Student: Which surface does this nanobody cover on its target, a MoaD/ThiS family protein from Candidatus Lokiarchaeota?

The target sequence is MKEMNSITIELRIFANLRDILGFKITKLDITKGSTIRDLLFYIRDNFSAGADFIQNVLDSTGEKMLPYVKILINGRILMGSNLLKTEINEENSVIAIFPPVGGG

The starting nanobody is QVQLAETGGGLVQPGGARTLSCAASESLDNLIFAGWYRQAPGKPRELVAEIFDSGVTNYGDSLKGRFTISRDNAANTVNLQMNNLAPEDTALYYCNALFSIRGDLDLYWGQGTQVTVSS

Predicted structure:
């Protein structure tokens, strides 16, 4: 049962993250207004390979994206030092995550 | 679907310059980001430079401002200007690009072009 203020997003996973998580595309129900950081931690906590996933996206502190990780919301690249604080507010948003190139 | 073709590689003397071009079969109007990468034998692939549709650029840490990435929408190319080349810059260089085509996101890689800096 979907909670009040919940939205459904489509998560698209690229490159070696596909091997880590075992899927290319999935749908998730998240709280409207969740940040990118909240989404990344949701993936960490709710998928069996979540620990491996998060180590390929965030630094060891969990406060910064690893260099060259790319995240798109609805085809628009997120930029800047506040990237992780960007909110996801729209039903059926498409979130795409690309790990650093070089591993795969 | 989309094809990326690198040109501009070859032999170059130390201290020399080279411009690499990545020609895309898809309009750069649909480009989200593109990048140049290199891989020397026995070493991992590394980022050289990347450019986003916003015009923002990033460069690999070891390049010391010697390399410049740019896009030429009229020629439909993403270019890498390399200056003051040294033997350690010898590598296979390739581009990638992410395009959004009718809402689909597709990442493409070129086959690569060899740059060899003689010692």
């Amino acid at each position: 049962m979907k909670e009040m203020n919940s939205i459904t997003i489509e998560l698209r996973i690229f490159a070696n993250l596909r091997d880590i998580l075992g899927f290319k595309i999935t749908k998730l129900d998240i709280t409207k207004g969740s940040t990118i950081r909240d989404l990344l931690f949701y993936i960490r906590d709710n998928f069996s390979a979540g620990a491996d996933f998060i180590q390929n996206v965030l630094d060891s502190t969990g406060e910064k994206m690893l260099p060259y990780v790319k995240i798109l919301i609805n085809g628009r690249i997120l930029m800047g030092s506040n990237l992780l604080k960007t909110e996801i507010n729209e039903e059926n948003s498409v979130i795409a995550i690309f790990p650093p190139v070089g591993g795969g | 679907q989309v094809q990326l073709a690198e040109t501009g590689g070859g032999l170059v003397q130390p201290g020399g310059a080279r411009t690499l071009s990545c020609a895309a079969s898809e309009s750069l109007d649909n480009l989200i980001f593109a990048g140049w990468y290199r891989q020397a034998p026995g070493k991992p692939r590394e980022l050289v430079a990347e450019i986003f549709d916003s015009g923002v650029t990033n460069y690999g840490d070891s390049l010391k401002g010697r390399f410049t990435i740019s896009r030429d929408n009229a020629a439909n190319t993403v270019n890498l200007q390399m200056n003051n080349l040294a033997p350690e810059d010898t590598a296979l260089y390739y581009c990638n690009a992410l395009f959004s085509i009718r809402g689909d996101l597709d990442l493409y890689w070129g086959q690569g072009t060899q740059v060899t800096v003689s010692s």

Tutor: It covers a patch of strands and adjoining loops, including target Y68, K70, L72, I77, M79, F98 and V101. Numbering is sequential along each chain, with no antibody scheme. All structures and binding outcomes here come from computation rather than measurement. We compare each variant with the incumbent, the best design so far.

Student: Consider the binder replacements D53S in CDR2 and S100Q in CDR3. Do they raise, lower or preserve binding?

Tutor: They roughly preserve predicted binding. D53 grazes target I77, while serine finds no lasting partner. S100 has none either, and glutamine only brushes target G75. Both positions seem peripheral, and the starting design remains the incumbent.

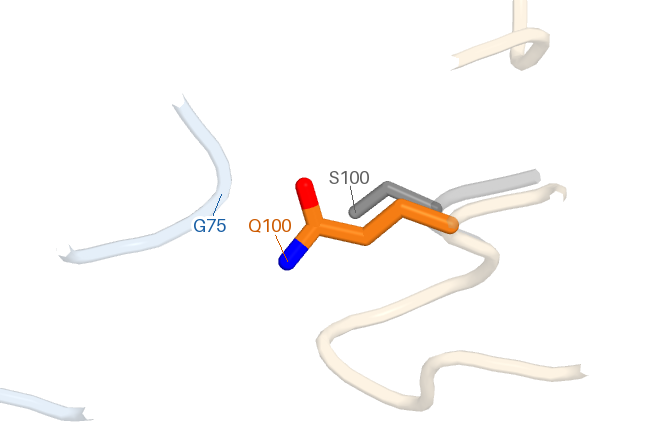
S100Q beside target G75, with the old side chain gray, the new one orange and target residues blue, as in all close-ups. Throughout, dashed lines are the polar contacts of just the one model drawn; some don't hold up in repeat predictions, and the text doesn't count them.

Student: What is the net effect of F33D in CDR1?

Tutor: A predicted loss. F33 lies against target K70 and I77, whereas the aspartate variant has no reliable placement. A negative charge might seem suited to lysine, but the ring's nonpolar contact probably matters more. F33 stays.

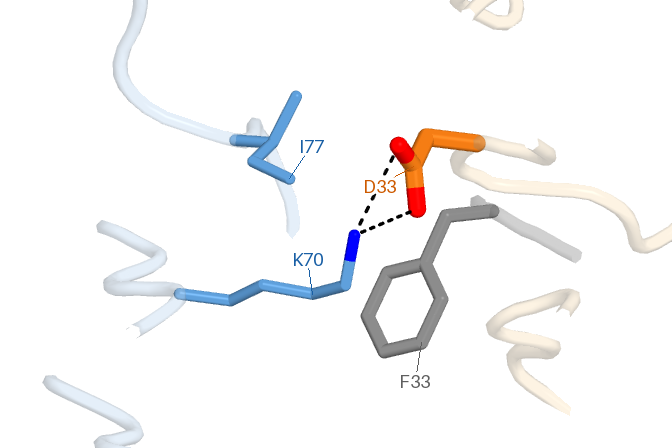
F33D with target K70 and I77.

Student: How does F52L in CDR2 affect affinity?

Tutor: Predicted affinity increases. Phenylalanine touches target K70, I77 and M79, and leucine keeps only I77 in this model. However, binder I32 now reaches target I77, F33 reaches target F98, and N58 reaches target Y68. The smaller hydrophobic side chain may let its neighbours settle closer. This becomes the incumbent.

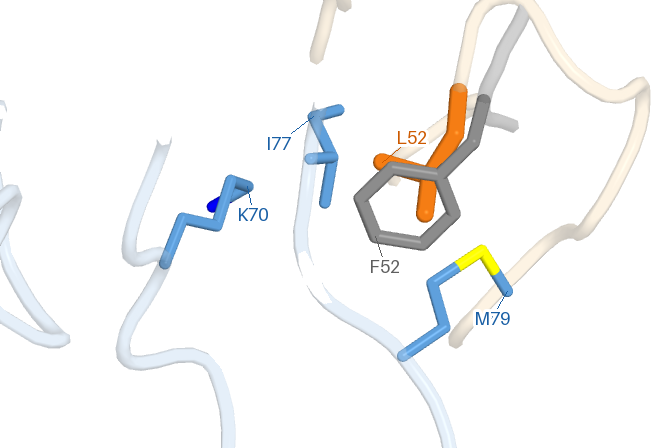
F52L with target K70, I77 and M79.

Student: Is L98V in CDR3 favourable or unfavourable?

Tutor: Favourable, by prediction. Both side chains rest on target F98, but with valine, binder I32 also meets target L72, E50 meets target Y68, and L105 meets target F14. Trimming one carbon plausibly allows a snugger fit. V98 joins L52 in the incumbent.

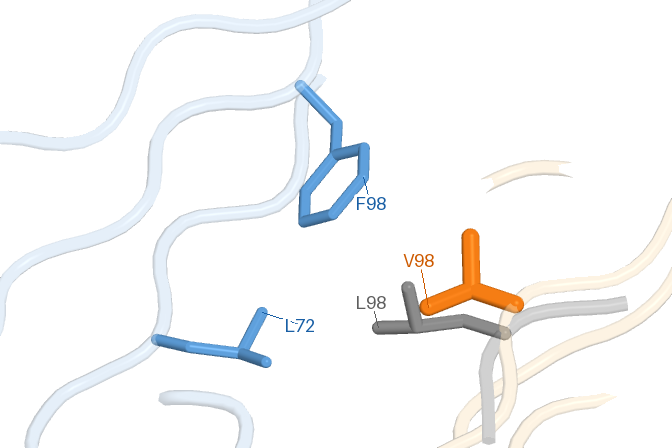
L98V with target L72 and F98.

Student: Would a variant with L52Y and V98W be preferred over the incumbent?

Tutor: No, the incumbent is predicted to bind far better. Its L52 now nestles against target K70, I77 and M79, and V98 against target F98. With two large aromatics, no dependable complex emerges. Crowding is plausible, though we cannot assign it to either replacement.

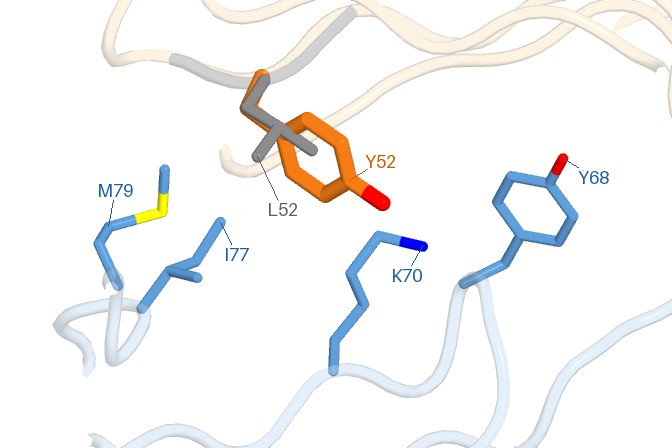
L52Y, with the variant laid onto the earlier pose, beside target Y68, K70, I77 and M79.

Student: Would you expect F33H with L105I, in CDR3, to destabilise the complex?

Tutor: Yes, severely in the prediction. F33 covers target K70, I77 and F98, while L105 covers target F14 and L72. The variant's position is uncertain. Histidine is more polar and isoleucine branches nearer the backbone, so either could spoil the fit. Neither is kept.

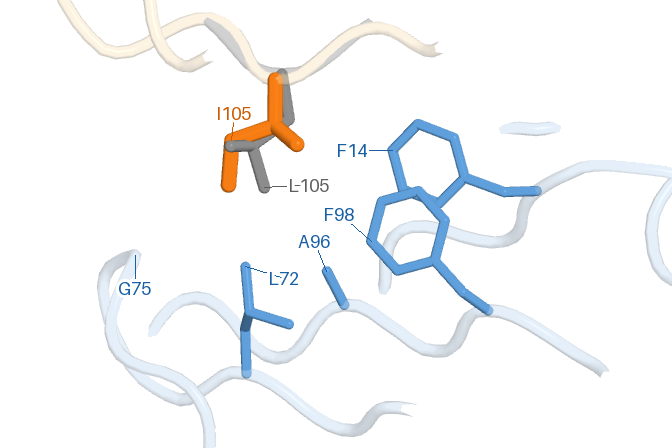
L105I, with the variant laid onto the earlier pose, beside target F14, L72, G75, A96 and F98.

Student: Take E50I in CDR2. Does binding rise, fall or hold?

Tutor: Predicted binding falls sharply. E50 forms a salt bridge with target K70 and leans on target Y68. Isoleucine cannot pair with lysine's positive charge, which may explain why no credible arrangement appears. E50 stays.

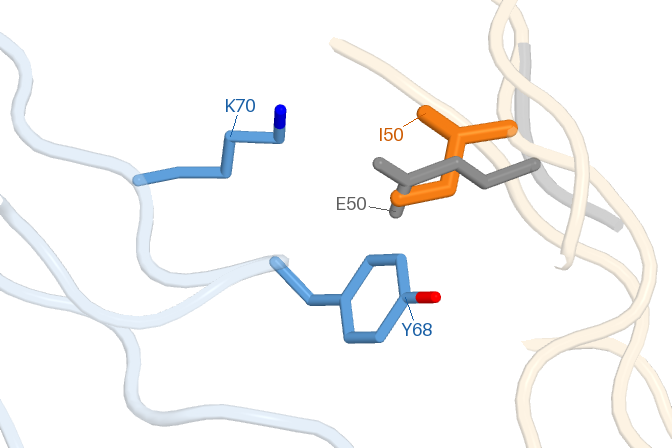
E50I with target Y68 and K70.

Student: What does N58A in CDR2 do overall?

Tutor: It brings a predicted loss. N58 sits against target Y68, which alanine hardly reaches, and binder E50 loses its contact with that ring too. A methyl group seems too short to support this edge of the interface, so we keep N58.

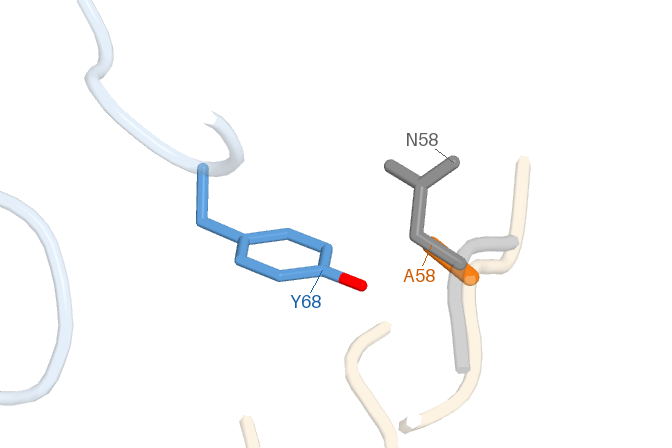
N58A with target Y68.

Student: How would you evaluate E50Q for affinity?

Tutor: Predicted affinity decreases greatly. Glutamate's contacts with target K70 and Y68 give way to an unresolved binding mode. Glutamine has nearly the same shape and can still form hydrogen bonds, so this points to the negative charge itself. The incumbent stands.

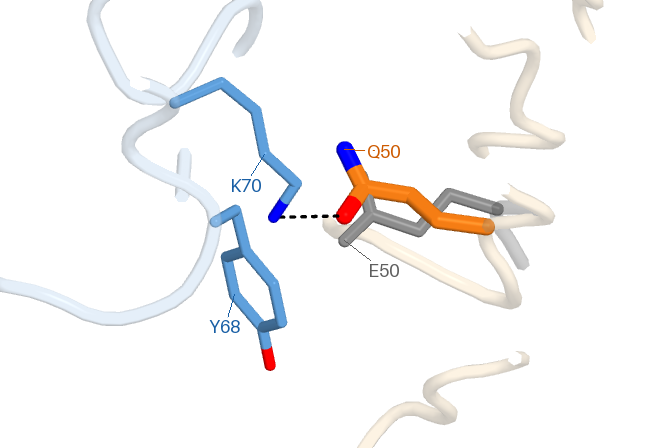
E50Q with target Y68 and K70.

Student: Is I32N in CDR1, together with N58H, favourable?

Tutor: It is predicted to be strongly unfavourable. I32 touches target L72 and I77; asparagine keeps L72, gives up I77 and hydrogen-bonds to the backbone of target G75. H58 still meets target Y68. Elsewhere, binder E50 parts from Y68 and L105 from target F14. The new bond evidently does not compensate, and we discard the pair without knowing which replacement costs more.

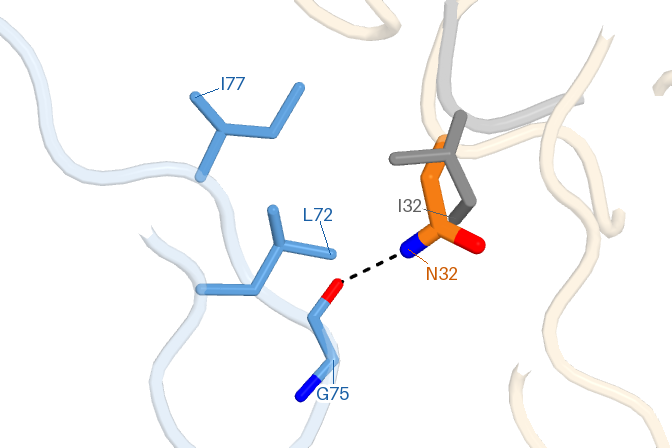
I32N with target L72, G75 and I77.

Student: Would L105G engage the target better than the incumbent?

Tutor: No, the incumbent is far ahead in predicted binding. Leucine spans target F14 and L72, while glycine only skims F14, and binder E50 again leaves target Y68. Removing the side chain probably uncovers a hydrophobic patch and may loosen CDR3.

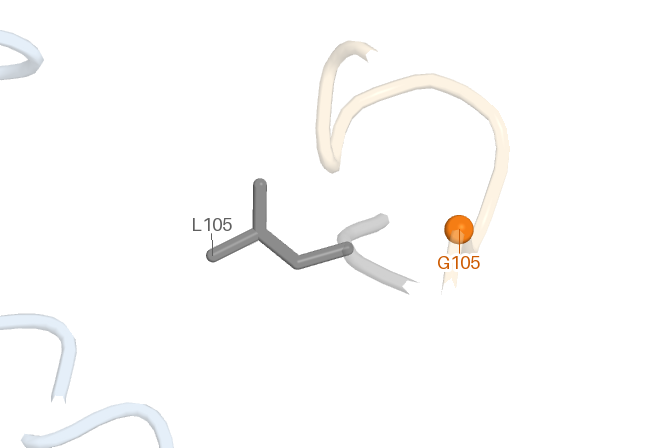
L105G, with the old binder laid onto the new pose and no target residue close enough to draw.

Student: Is E50W likely to destabilise the complex?

Tutor: Yes, a large destabilisation is predicted. Tryptophan cannot reproduce the salt bridge to target K70, and no trustworthy model shows it taking over the contact with target Y68. Like isoleucine and glutamine, it lacks the charge, and it adds bulk besides. We retain E50.

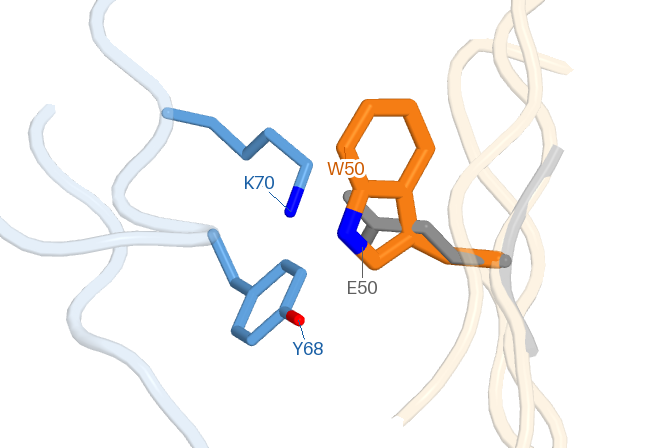
E50W, with the variant laid onto the earlier pose, beside target Y68 and K70.

Student: Consider V98L with L107F, both in CDR3. Which way does binding move?

Tutor: Far downward, by prediction. Binder position 98 still touches target F98, and position 107 goes from grazing target A15 to pressing on that same ring. Meanwhile binder L105 loses target L72, and E50 loses target Y68. Extra bulk may displace these neighbours. That fits the earlier preference for valine, but leaves the role of F107 unsettled. Neither replacement carries forward.

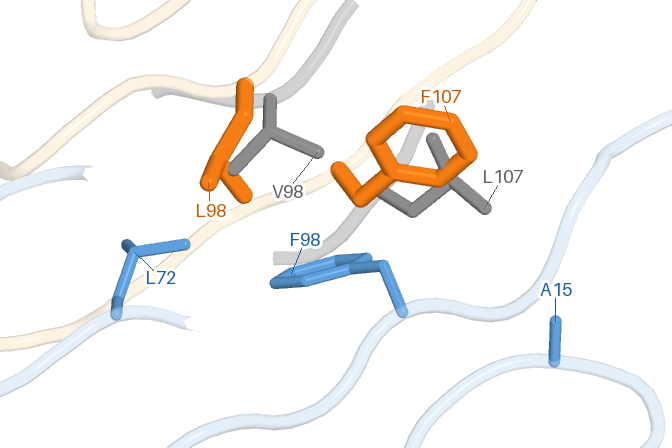
V98L and L107F with target A15, L72 and F98.

Student: What is the net effect of I32R with G103S, in CDR3?

Tutor: A predicted gain. Arginine keeps isoleucine's contact with target L72 and trades target I77 for a hydrogen bond to the backbone of target G75. Binder G103 only brushes target R12, whereas S103 hydrogen-bonds to it through its own backbone. Both enter the incumbent, though this comparison cannot divide the credit.

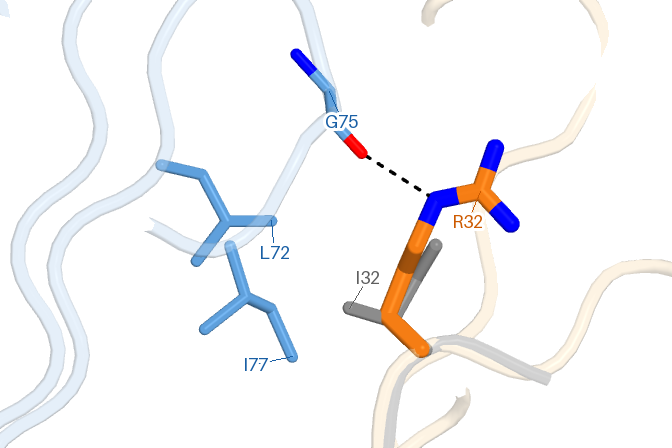
I32R with target L72, G75 and I77.

Student: What happens to affinity with F33V and D106E, in CDR3?

Tutor: Predicted affinity drops steeply. F33 bridges target K70, I77 and F98, while D106 merely skims target F14. The variant cannot be placed with assurance. Losing the broad ring is the likelier cause, given F33D, but D106E is never tested alone. The incumbent stays.

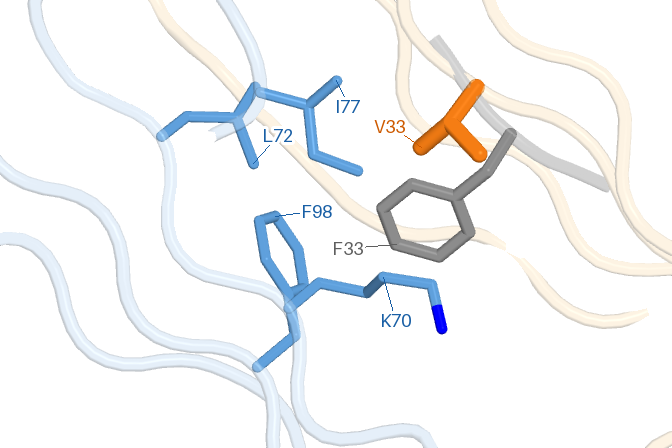
F33V with target K70, L72, I77 and F98.

Student: Is R32I, with S103 left in place, favourable or unfavourable?

Tutor: Strongly unfavourable, in the prediction. Isoleucine keeps target L72 and regains target I77, but loses the bond to target G75. This isolates R32 as valuable, and we keep it. Asparagine makes that bond too, in a poorly ranked double variant, so arginine's long nonpolar stem or its charge may also matter.

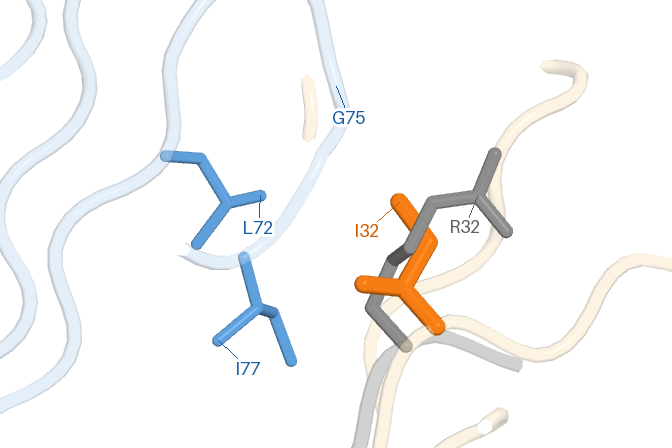
R32I with target L72, G75 and I77.

Student: Would D104L in CDR3 be preferred over the incumbent?

Tutor: No, the incumbent is predicted to bind better. D104 forms a salt bridge with target R12, which leucine scarcely contacts, and binder S103 loses its bond to R12 as well. A new backbone hydrogen bond between binder R45 and target G103 apparently cannot make up for this.

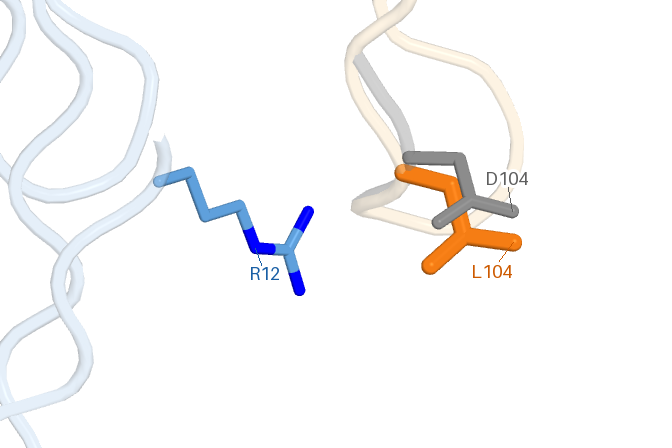
D104L with target R12.

Student: Which design comes out best overall?

Tutor: The one carrying I32R, F52L, L98V and G103S. It is predicted to bind far better than the start, with moderate confidence in its modelled interface.

Its sequence is QVQLAETGGGLVQPGGARTLSCAASESLDNLRFAGWYRQAPGKPRELVAEILDSGVTNYGDSLKGRFTISRDNAANTVNLQMNNLAPEDTALYYCNAVFSIRSDLDLYWGQGTQVTVSS

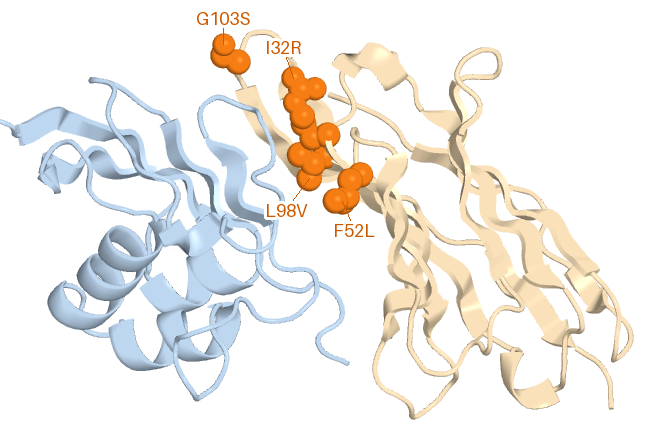
The whole final complex, with the target pale blue, the binder pale orange and side chains that differ from the start as orange spheres.

Student: What does this target want from a binder?

Tutor: The predictions favour a close hydrophobic fit supported by charge pairs. Binder F33 supplies a ring across target K70, I77 and F98, and L105 covers target F14 and L72. Modest aliphatic side chains suit binder positions 52 and 98, with leucine near target I77 and valine on target F98.

Acidic E50 and D104 pair with target K70 and R12. Binder R32 reaches target L72 and the G75 backbone, while N58 supports target Y68. S103 adds a backbone bond to R12, though its separate benefit is unproven. Framework L47 touches target Y68, and Y37 and W109 touch target V101, but these remain untested.

The predictions argue against neutralising either acid, giving up F33 or R32, cutting back N58 or L105, and adding bulk around binder positions 52 and 98.